# Designing a nanobody against adenylyl-sulfate kinase

This site on Spirosoma adenylyl-sulfate kinase mixes acidic side chains, aromatic rings and backbone polar groups. A binder must cover the rings while replacing the hydrogen bonds that the polar groups would otherwise make with water.

Target: MNTNAIVIWLTGLSGAGKTTIAQELVRQLSRQGVKACNLDGDQLRKGLNANLSYSEADRTENVRRTAEVAKLMADNGIVPIVSLISPTQAMRSLARSIVSDHRFVLVYVNAPLALCEQRDVKQLYKKARLGLVTQFTGIDAAYEAPHDYDIELLTAYQDVLTCTASIQQYITHAYSTIDQ

Starting nanobody: QVQLQESGGGLVQAGGSLTLSCAVSGLTFSLIYMGWFRQAPGKEREFVAAIGGGGGNTYYTDSVKGRFTISRDNAKNTVFLQMNSLKPEDTAVYYCAAADYGGPYSLRRGQIADYWGQGTQVTVSS

Predicted structure:
């Protein structure tokens, strides 16, 4: 079993840039010969999590299942890169506890709500404002900004390549100097 | 060339106040995470406070919460530490530190800070 693997967990609002950053990071790691997999909340809801609603209980179960998959991947030498809103401190703490045998890197993808709405790639903010989607994080459900993140990414000012470089530079400095 | 220059240290009586400043050059100031550390005689350097690039995310060690305030002025490329209700145990050399990656929470682990000032002495007499 691999017990010193790294789990990268991106938290933030819908439209903050989590999936784009995660996909680019997987591509970069692949070119370095590192096996990585993006565990994307929307993708998981098309299969493993297809039976889950957006209630608080089901959002917590979504986080729990995603963390268990991340743990399994990490145990087997695959770097899991999670892109999941994970809106509450309790949900993120649950994820950390599930992958506690590994190095958990919490990445706060910090974009203002207004920018996320302007981006609105999937028309989800529009639907939420019209009442067609309820319990939407940032509109009628709270997002608890993390205070215990390892990395802050300011996607209003930083492009994808800057964001992925920040992640890789942090991992290099945090773990190559203290992994003994 | 990156430079961090602390100022504002000195001698103060217990219960008094001081404001430390750290002027930064050679970095894009709005994109860096700033912190203050201190080292008392015979002790290891310890984290005091950190602030994010936008100024809203601040972190403090428990012994200074409510007494110290970190702030920044991005137009002047300067970070401040307002120290109120000073105690003799606050006596130390205070260091300004910066990182251009990670975040203000992780900066409390000084190992990610690549840039350090020379330090300014704060002495609190009883």
């Amino acid at each position: 079993m691999n017990t010193n693997a790294i789990v990268i967990w991106l938290t933030g609002l819908s439209g903050a840039g989590k999936t784009t950053i995660a996909q680019e990071l997987v591509r970069q790691l692949s070119r370095q010969g590192v096996k990585a997999c993006n565990l994307d909340g929307d993708q998981l809801r098309k299969g493993l999590n297809a039976n889950l609603s957006y209630s608080e209980a089901d959002r917590t179960e979504n986080v729990r299942r995603t963390a268990e998959v991340a743990k399994l991947m990490a145990d087997n030498g695959i770097v899991p890169i999670v892109s999941l809103i994970s809106p509450t401190q309790a949900m993120r703490s649950l994820a950390r506890s599930i992958v506690s045998d590994h190095r958990f890197v919490l990445v706060y993808v910090n974009a203002p709500l207004a920018l996320c709405e302007q981006r609105d790639v999937k028309q989800l903010y529009k639907k939420a404002r019209l009442g067609l989607v309820t319990q939407f994080t940032g509109i009628d459900a709270a997002y608890e900004a993390p205070h215990d993140y390892d990395i802050e990414l300011l996607t209003a000012y930083q492009d994808v390549l800057t964001c992925t470089a920040s992640i890789q530079q942090y991992i290099t400095h945090a773990y190559s100097t203290i992994d003994q | 060339q990156v430079q961090l220059q602390e100022s504002g240290g000195g001698l103060v009586q217990a219960g008094g106040s001081l404001t430390l400043s750290c002027a930064v050059s050679g970095l894009t100031f709005s994109l860096i995470y700033m912190g203050w550390f201190r080292q008392a005689p015979g002790k290891e350097r310890e984290f005091v406070a950190a602030i994010g690039g936008g100024g809203g995310n601040t972190y403090y060690t428990d012994s200074v919460k409510g007494r110290f305030t970190i702030s920044r002025d991005n137009a002047k490329n300067t970070v401040f530490l307002q120290m109120n209700s000073l105690k003799p145990e606050d006596t130390a050399v205070y260091y300004c530190a910066a990182a251009d990656y990670g975040g203000p929470y992780s900066l409390r682990r000084g190992q990610i800070a690549d840039y350090w000032g020379q330090g300014t002495q704060v002495t609190v007499s009883s």

Every structure and binding outcome here comes from computation rather than experiment. Numbering is sequential along each chain, not an antibody scheme. Each trial alters the nanobody and compares it with the reference, the best design so far.

## Trial 1: D100I, Y105D, S106A

Q: Is this variant predicted to bind more strongly?

A: No, more weakly, and its pose is uncertain. In CDR3, Tyr105 loses the ring that lies against target His147, Asp148 and Tyr149, and Ser106 loses its hydroxyl beside target Asp150. An added acid may also be repelled here.

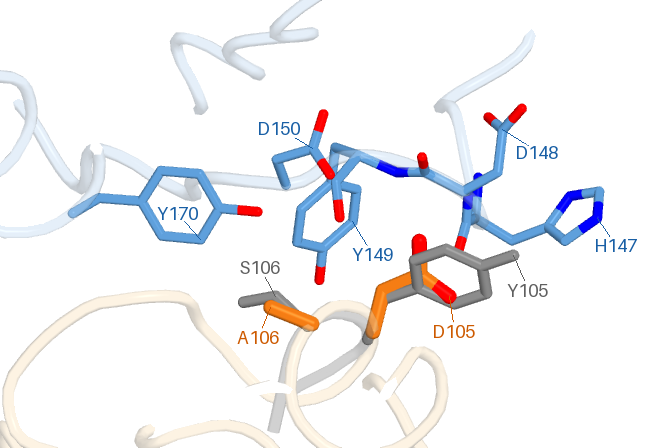
Y105D and S106A overlaid on the earlier pose near target Asp148 and Asp150, with old side chains gray, new ones orange and target residues blue. Dashes in these pictures mark polar contacts in a single prediction; the discussion ignores those that don't recur across predictions.

## Trial 2: L31R, Y33I, Y59L

Q: Does predicted binding rise after these substitutions?

A: No, it falls, with no reliable pose. Tyr33 in CDR1 hydrogen-bonds to the target's Glu152 backbone, and Tyr59 in CDR2 to its His147 backbone and Tyr149. Aliphatic replacements cannot make these bonds.

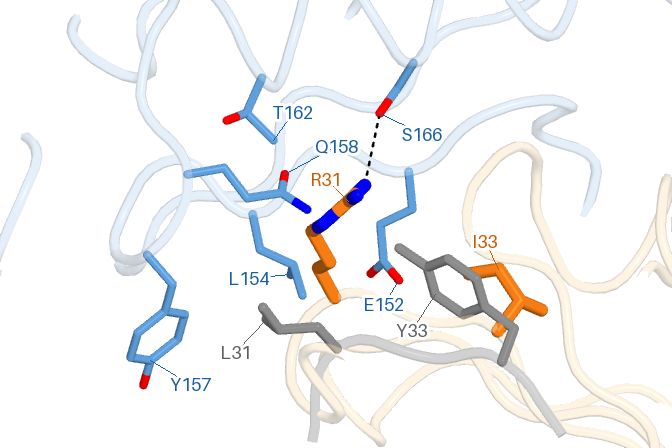
L31R and Y33I near target Glu152 and Tyr157.

## Trial 3: Y59Q, Y101N, Y105R

Q: Is this variant worth synthesizing for tighter binding?

A: No, it is predicted to bind worse and cannot be placed confidently. Three rings disappear together, including CDR3's Tyr101, which rests against target Gln169, Tyr170 and His173. Lost packing is a plausible cause.

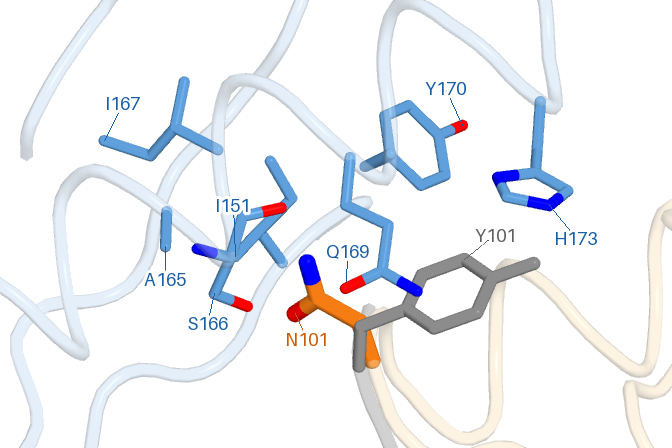
Y101N overlaid on the earlier pose near target Gln169, Tyr170 and His173.

## Trial 4: D100T

Q: Is this variant modelled to bind more tightly than the reference?

A: No, less tightly, and its placement is doubtful. Asp100 in CDR3 only grazes target Gln169, so the contacts do not explain the loss.

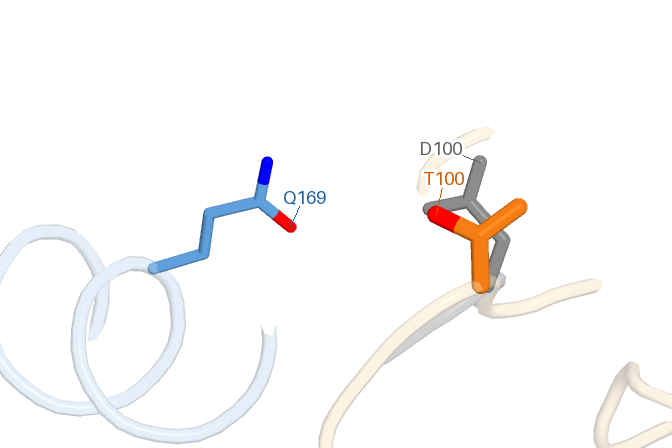
D100T near target Gln169.

## Trial 5: Y101F, G102Y, Y105F

Q: What do these substitutions do to predicted affinity?

A: They lower it, leaving no dependable pose. Both phenylalanines preserve rings but lack hydroxyls. Gly102 pairs its backbone with that of target Glu152, an approach that a bulky tyrosine might obstruct.

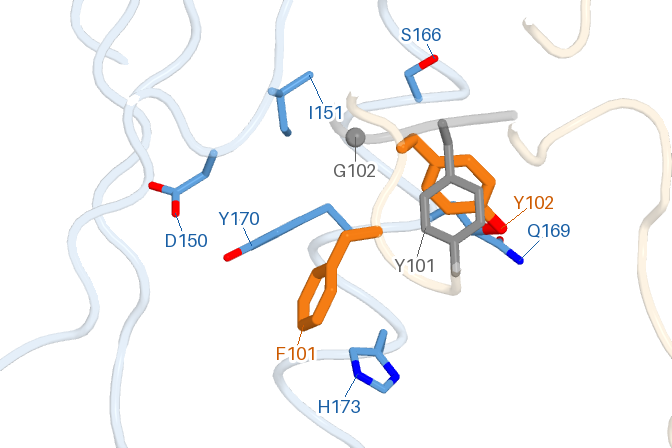
G102Y and Y101F near target Ile151 and Tyr170.

## Trial 6: L31V, Y101L, Y105F

Q: Should this combination be avoided?

A: Yes, predicted binding drops and the pose is unresolved. Leu31 in CDR1 merely brushes target Tyr157. Leucine at 101 may cover the target helix less well than a flat ring does.

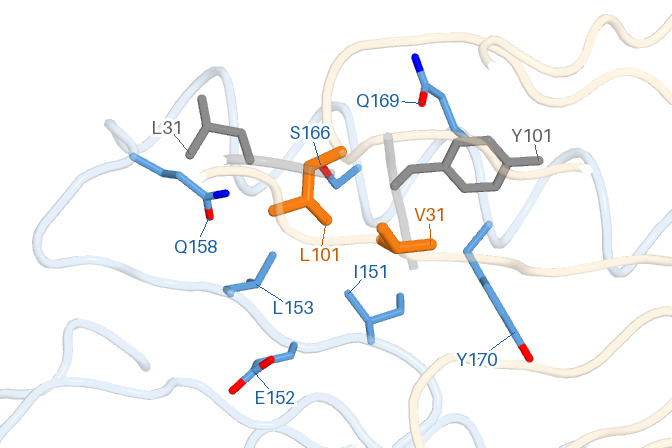
Y101L and L31V near target Gln158, Gln169 and Tyr170.

## Trial 7: Y33H, D100T

Q: Is this variant predicted to bind more strongly?

A: Yes, far more strongly, and it becomes the reference. His33 hardly reaches target Glu152, giving up the tyrosine's packing and hydrogen bond. Thr100 makes no lasting contact, and Tyr59 loses its bond to target Tyr149. These losses do not explain the gain. Since D100T alone fares worse, His33 probably matters, by itself or together with Thr100.

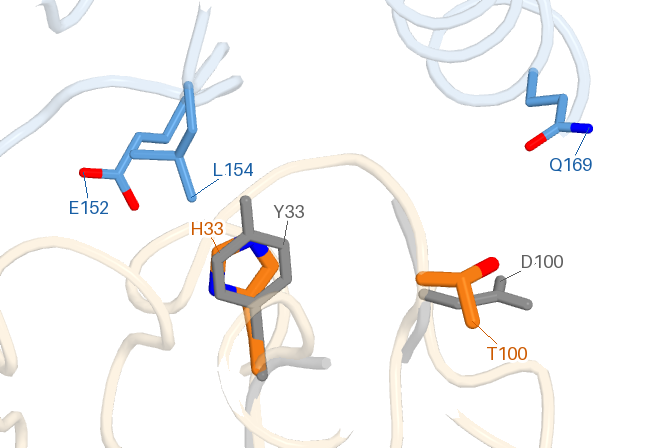
Y33H and D100T near target Glu152 and Gln169.

## Trial 8: N57R, Y59F, Y101V

Q: Does predicted binding rise after these substitutions?

A: No, it falls steeply, without a trustworthy pose. Asn57 in CDR2 bonds to target Tyr149, Tyr59 to the target's His147 backbone, and Tyr101 now to target His173. Phenylalanine and valine lack the hydroxyls, and arginine may be too long.

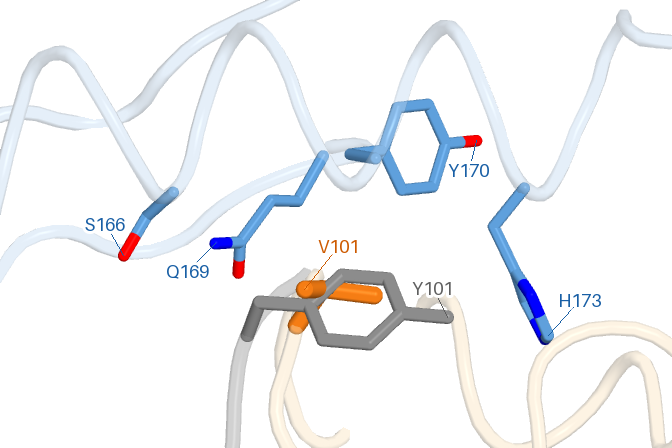
Y101V near target Ser166, Tyr170 and His173.

## Trial 9: H33K, N57Q

Q: Is this variant worth synthesizing for tighter binding?

A: No, it is expected to bind far worse, and its pose is unclear. Lysine could in principle pair with target Glu152, but no benefit emerges. Glutamine's extra carbon may misplace the amide that bonds to target Tyr149.

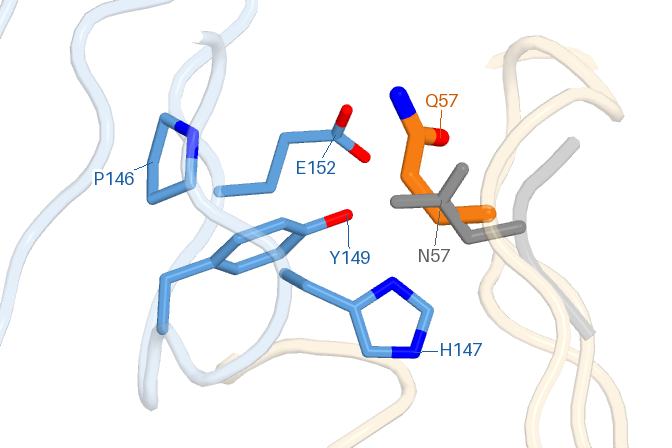
N57Q near target His147 and Tyr149.

## Trial 10: G55A, Y59W, Y105R

Q: Is this variant modelled to bind more tightly than the reference?

A: Yes, and all three substitutions carry forward. Arg105 keeps the tyrosine's packing on target Asp148 and adds a salt bridge to target Asp150, despite the target's positive Arg96 nearby. Trp59 trades contacts with target His147 for packing on Asp148. The backbones of Gly54 and Ala55 gain hydrogen bonds to target Glu152, while Asn57 packs on target Tyr149 instead of bonding to it.

Charge pairing plausibly helps, but no substitution is isolated, and Y105R also appears in the weaker trial 3.

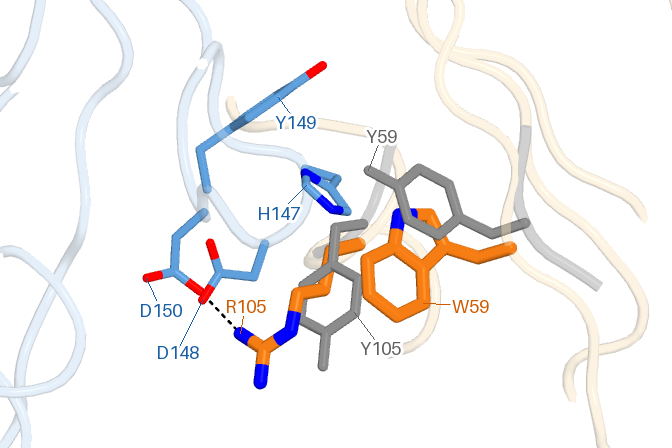
Y105R and Y59W near target His147, Asp148 and Asp150.

## Trial 11: I112Y

Q: What does I112Y do to predicted affinity?

A: It lowers it. Ile112 in CDR3 fits against target Tyr170, His173 and Ala174, whereas tyrosine misses Ala174. Ser106 also stops packing on target Asp150, and Gln111 loses its bond to the target's His173 backbone. The larger ring probably displaces its neighbours.

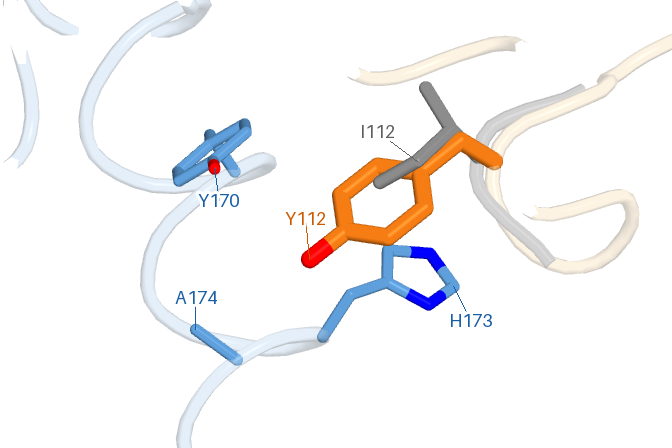
I112Y near target Tyr170, His173 and Ala174.

## Trial 12: G54S, W59Y, I112V

Q: Should this combination be avoided?

A: Yes, predicted binding drops sharply, with no convincing pose. Serine may disturb the Gly54 backbone bond to target Glu152, while smaller side chains at 59 and 112 may leave gaps against target Asp148 and Tyr170.

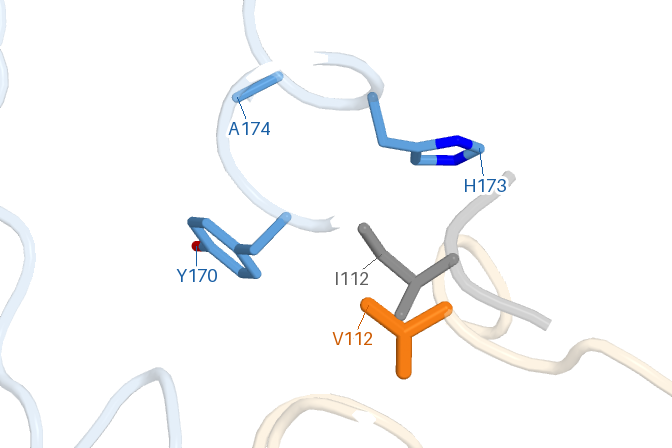
I112V near target Tyr170, His173 and Ala174.

## Trial 13: Y101S, G102S, S106E

Q: Is this variant predicted to bind more strongly?

A: No, far more weakly, and its placement is unreliable. The ring at 101 leaves the target helix, and Gly102 gains a side chain beside target Glu152. Glutamate at 106 may be repelled by target Asp150, whose backbone bonds to the serine.

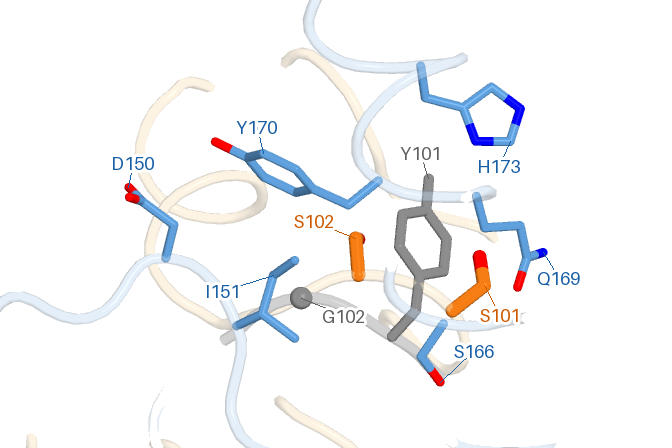
Y101S and G102S overlaid on the earlier pose near target Ile151 and Tyr170.

## Trial 14: D114L

Q: Does predicted binding rise after D114L?

A: Yes, it rises, making this the reference. Neither side chain at this CDR3 position touches the target consistently. Gln111 gains packing and a hydrogen bond with target Tyr170 and now bonds to target His173 through its own backbone, while Tyr101 lets go of His173. The benefit seems indirect, perhaps from reshaping the loop or removing a negative charge.

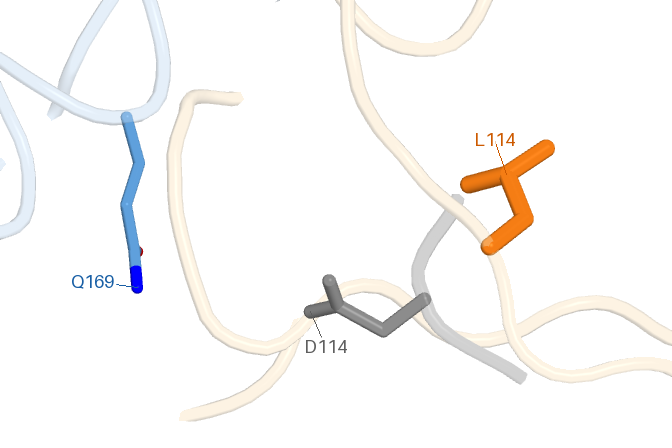
D114L with target Gln169.

## Trial 15: A55S, W59Y, Q111N

Q: Is this variant worth synthesizing for tighter binding?

A: No, it is predicted to bind far worse. Ser55 adds hydrogen bonds to target Tyr149 and Glu152, and Tyr59 bonds to the target's His147 backbone. However, Tyr59 lacks tryptophan's packing on target His147 and Asp148, and the shorter Asn111 still bonds to target Tyr170 but packs on Ala174 instead. Asn57 and Ser106 also lose packing. The new bonds apparently cannot repay a looser fit.

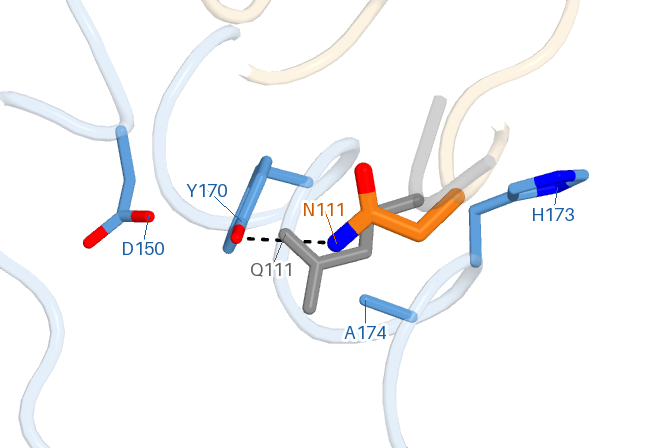
Q111N near target Tyr170, His173 and Ala174.

## Trial 16: N57Q, G103S, G110W

Q: Is this variant modelled to bind more tightly than the reference?

A: No, much less tightly, and no pose is secure. Asn57 now bonds to and packs on target His147 and Tyr149, a fit that glutamine may overshoot. In CDR3, serine could upset Gly103's backbone pairing with target Asp150, and tryptophan at 110 could crowd target His173.

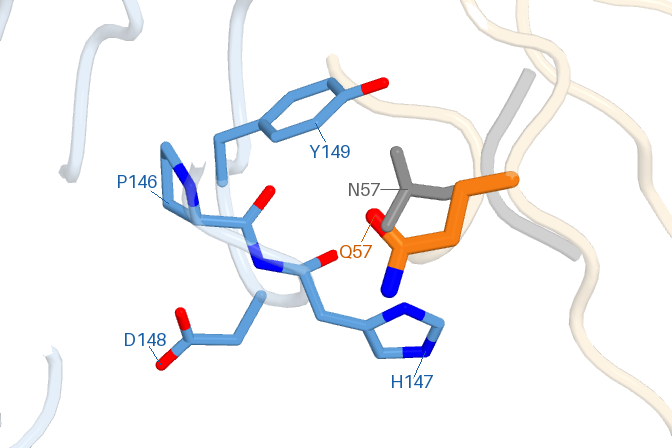
N57Q overlaid on the earlier pose near target His147 and Tyr149.

## Trial 17: H33R, G103V

Q: What do these substitutions do to predicted affinity?

A: They lower it greatly, leaving the pose in doubt. Arginine may be too long for His33's place near target Glu152, and branched valine may prevent the backbone at 103 from pairing with target Asp150.

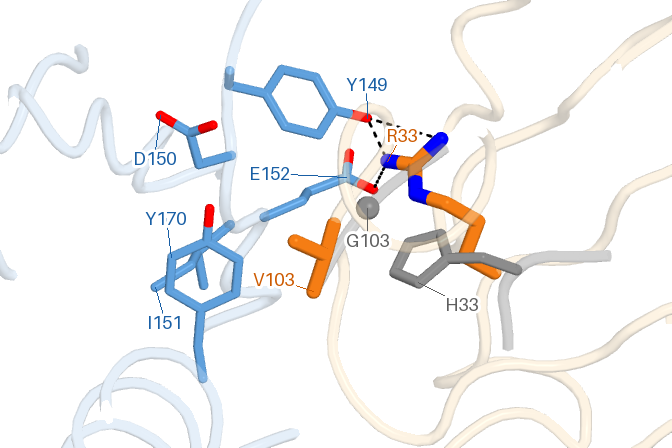
G103V and H33R near target Asp150 and Glu152.

## What this target wants

The best design comes from trial 14 and carries Y33H, G55A, Y59W, D100T, Y105R and D114L. It is predicted to bind far better than the start, with a confidently modelled interface.

Final nanobody: QVQLQESGGGLVQAGGSLTLSCAVSGLTFSLIHMGWFRQAPGKEREFVAAIGGGAGNTWYTDSVKGRFTISRDNAKNTVFLQMNSLKPEDTAVYYCAAATYGGPRSLRRGQIALYWGQGTQVTVSS

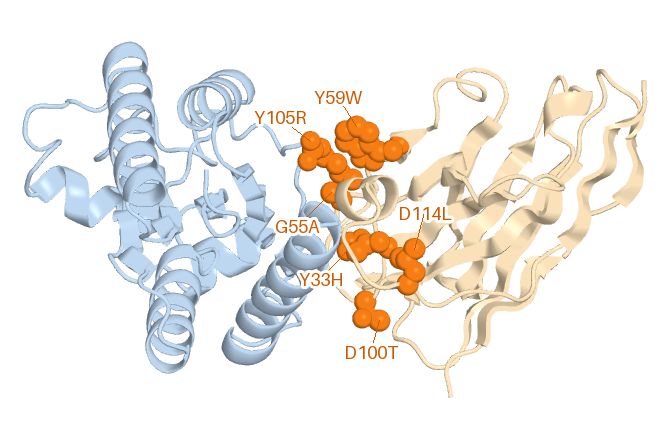
The final complex, with the target pale blue, the binder pale orange and side chains that differ from the start as orange spheres.

The predictions favor small binder residues along the target's Asp150 to Glu152 stretch, where Gly54, Ala55, Gly102 and Gly103 bond through their backbones. Against the target's His147 to Asp150 loop, they favor a short amide at 57, tryptophan at 59, proline packing at 104, positive arginine at 105 and a small hydroxyl at 106. The target helix around Tyr170 suits aromatic Tyr101, the long amide of Gln111 and aliphatic Ile112. His33 with Thr100, and Leu114, are favored despite little direct contact.

The predictions discourage enlarging glycines 54, 102 and 103, placing acids near target Asp148 and Asp150, putting long cations at 33, and trading packing for hydrogen bonds. These cautions rest on combined substitutions and remain tentative, whereas the penalty for tyrosine at 112 appears in isolation.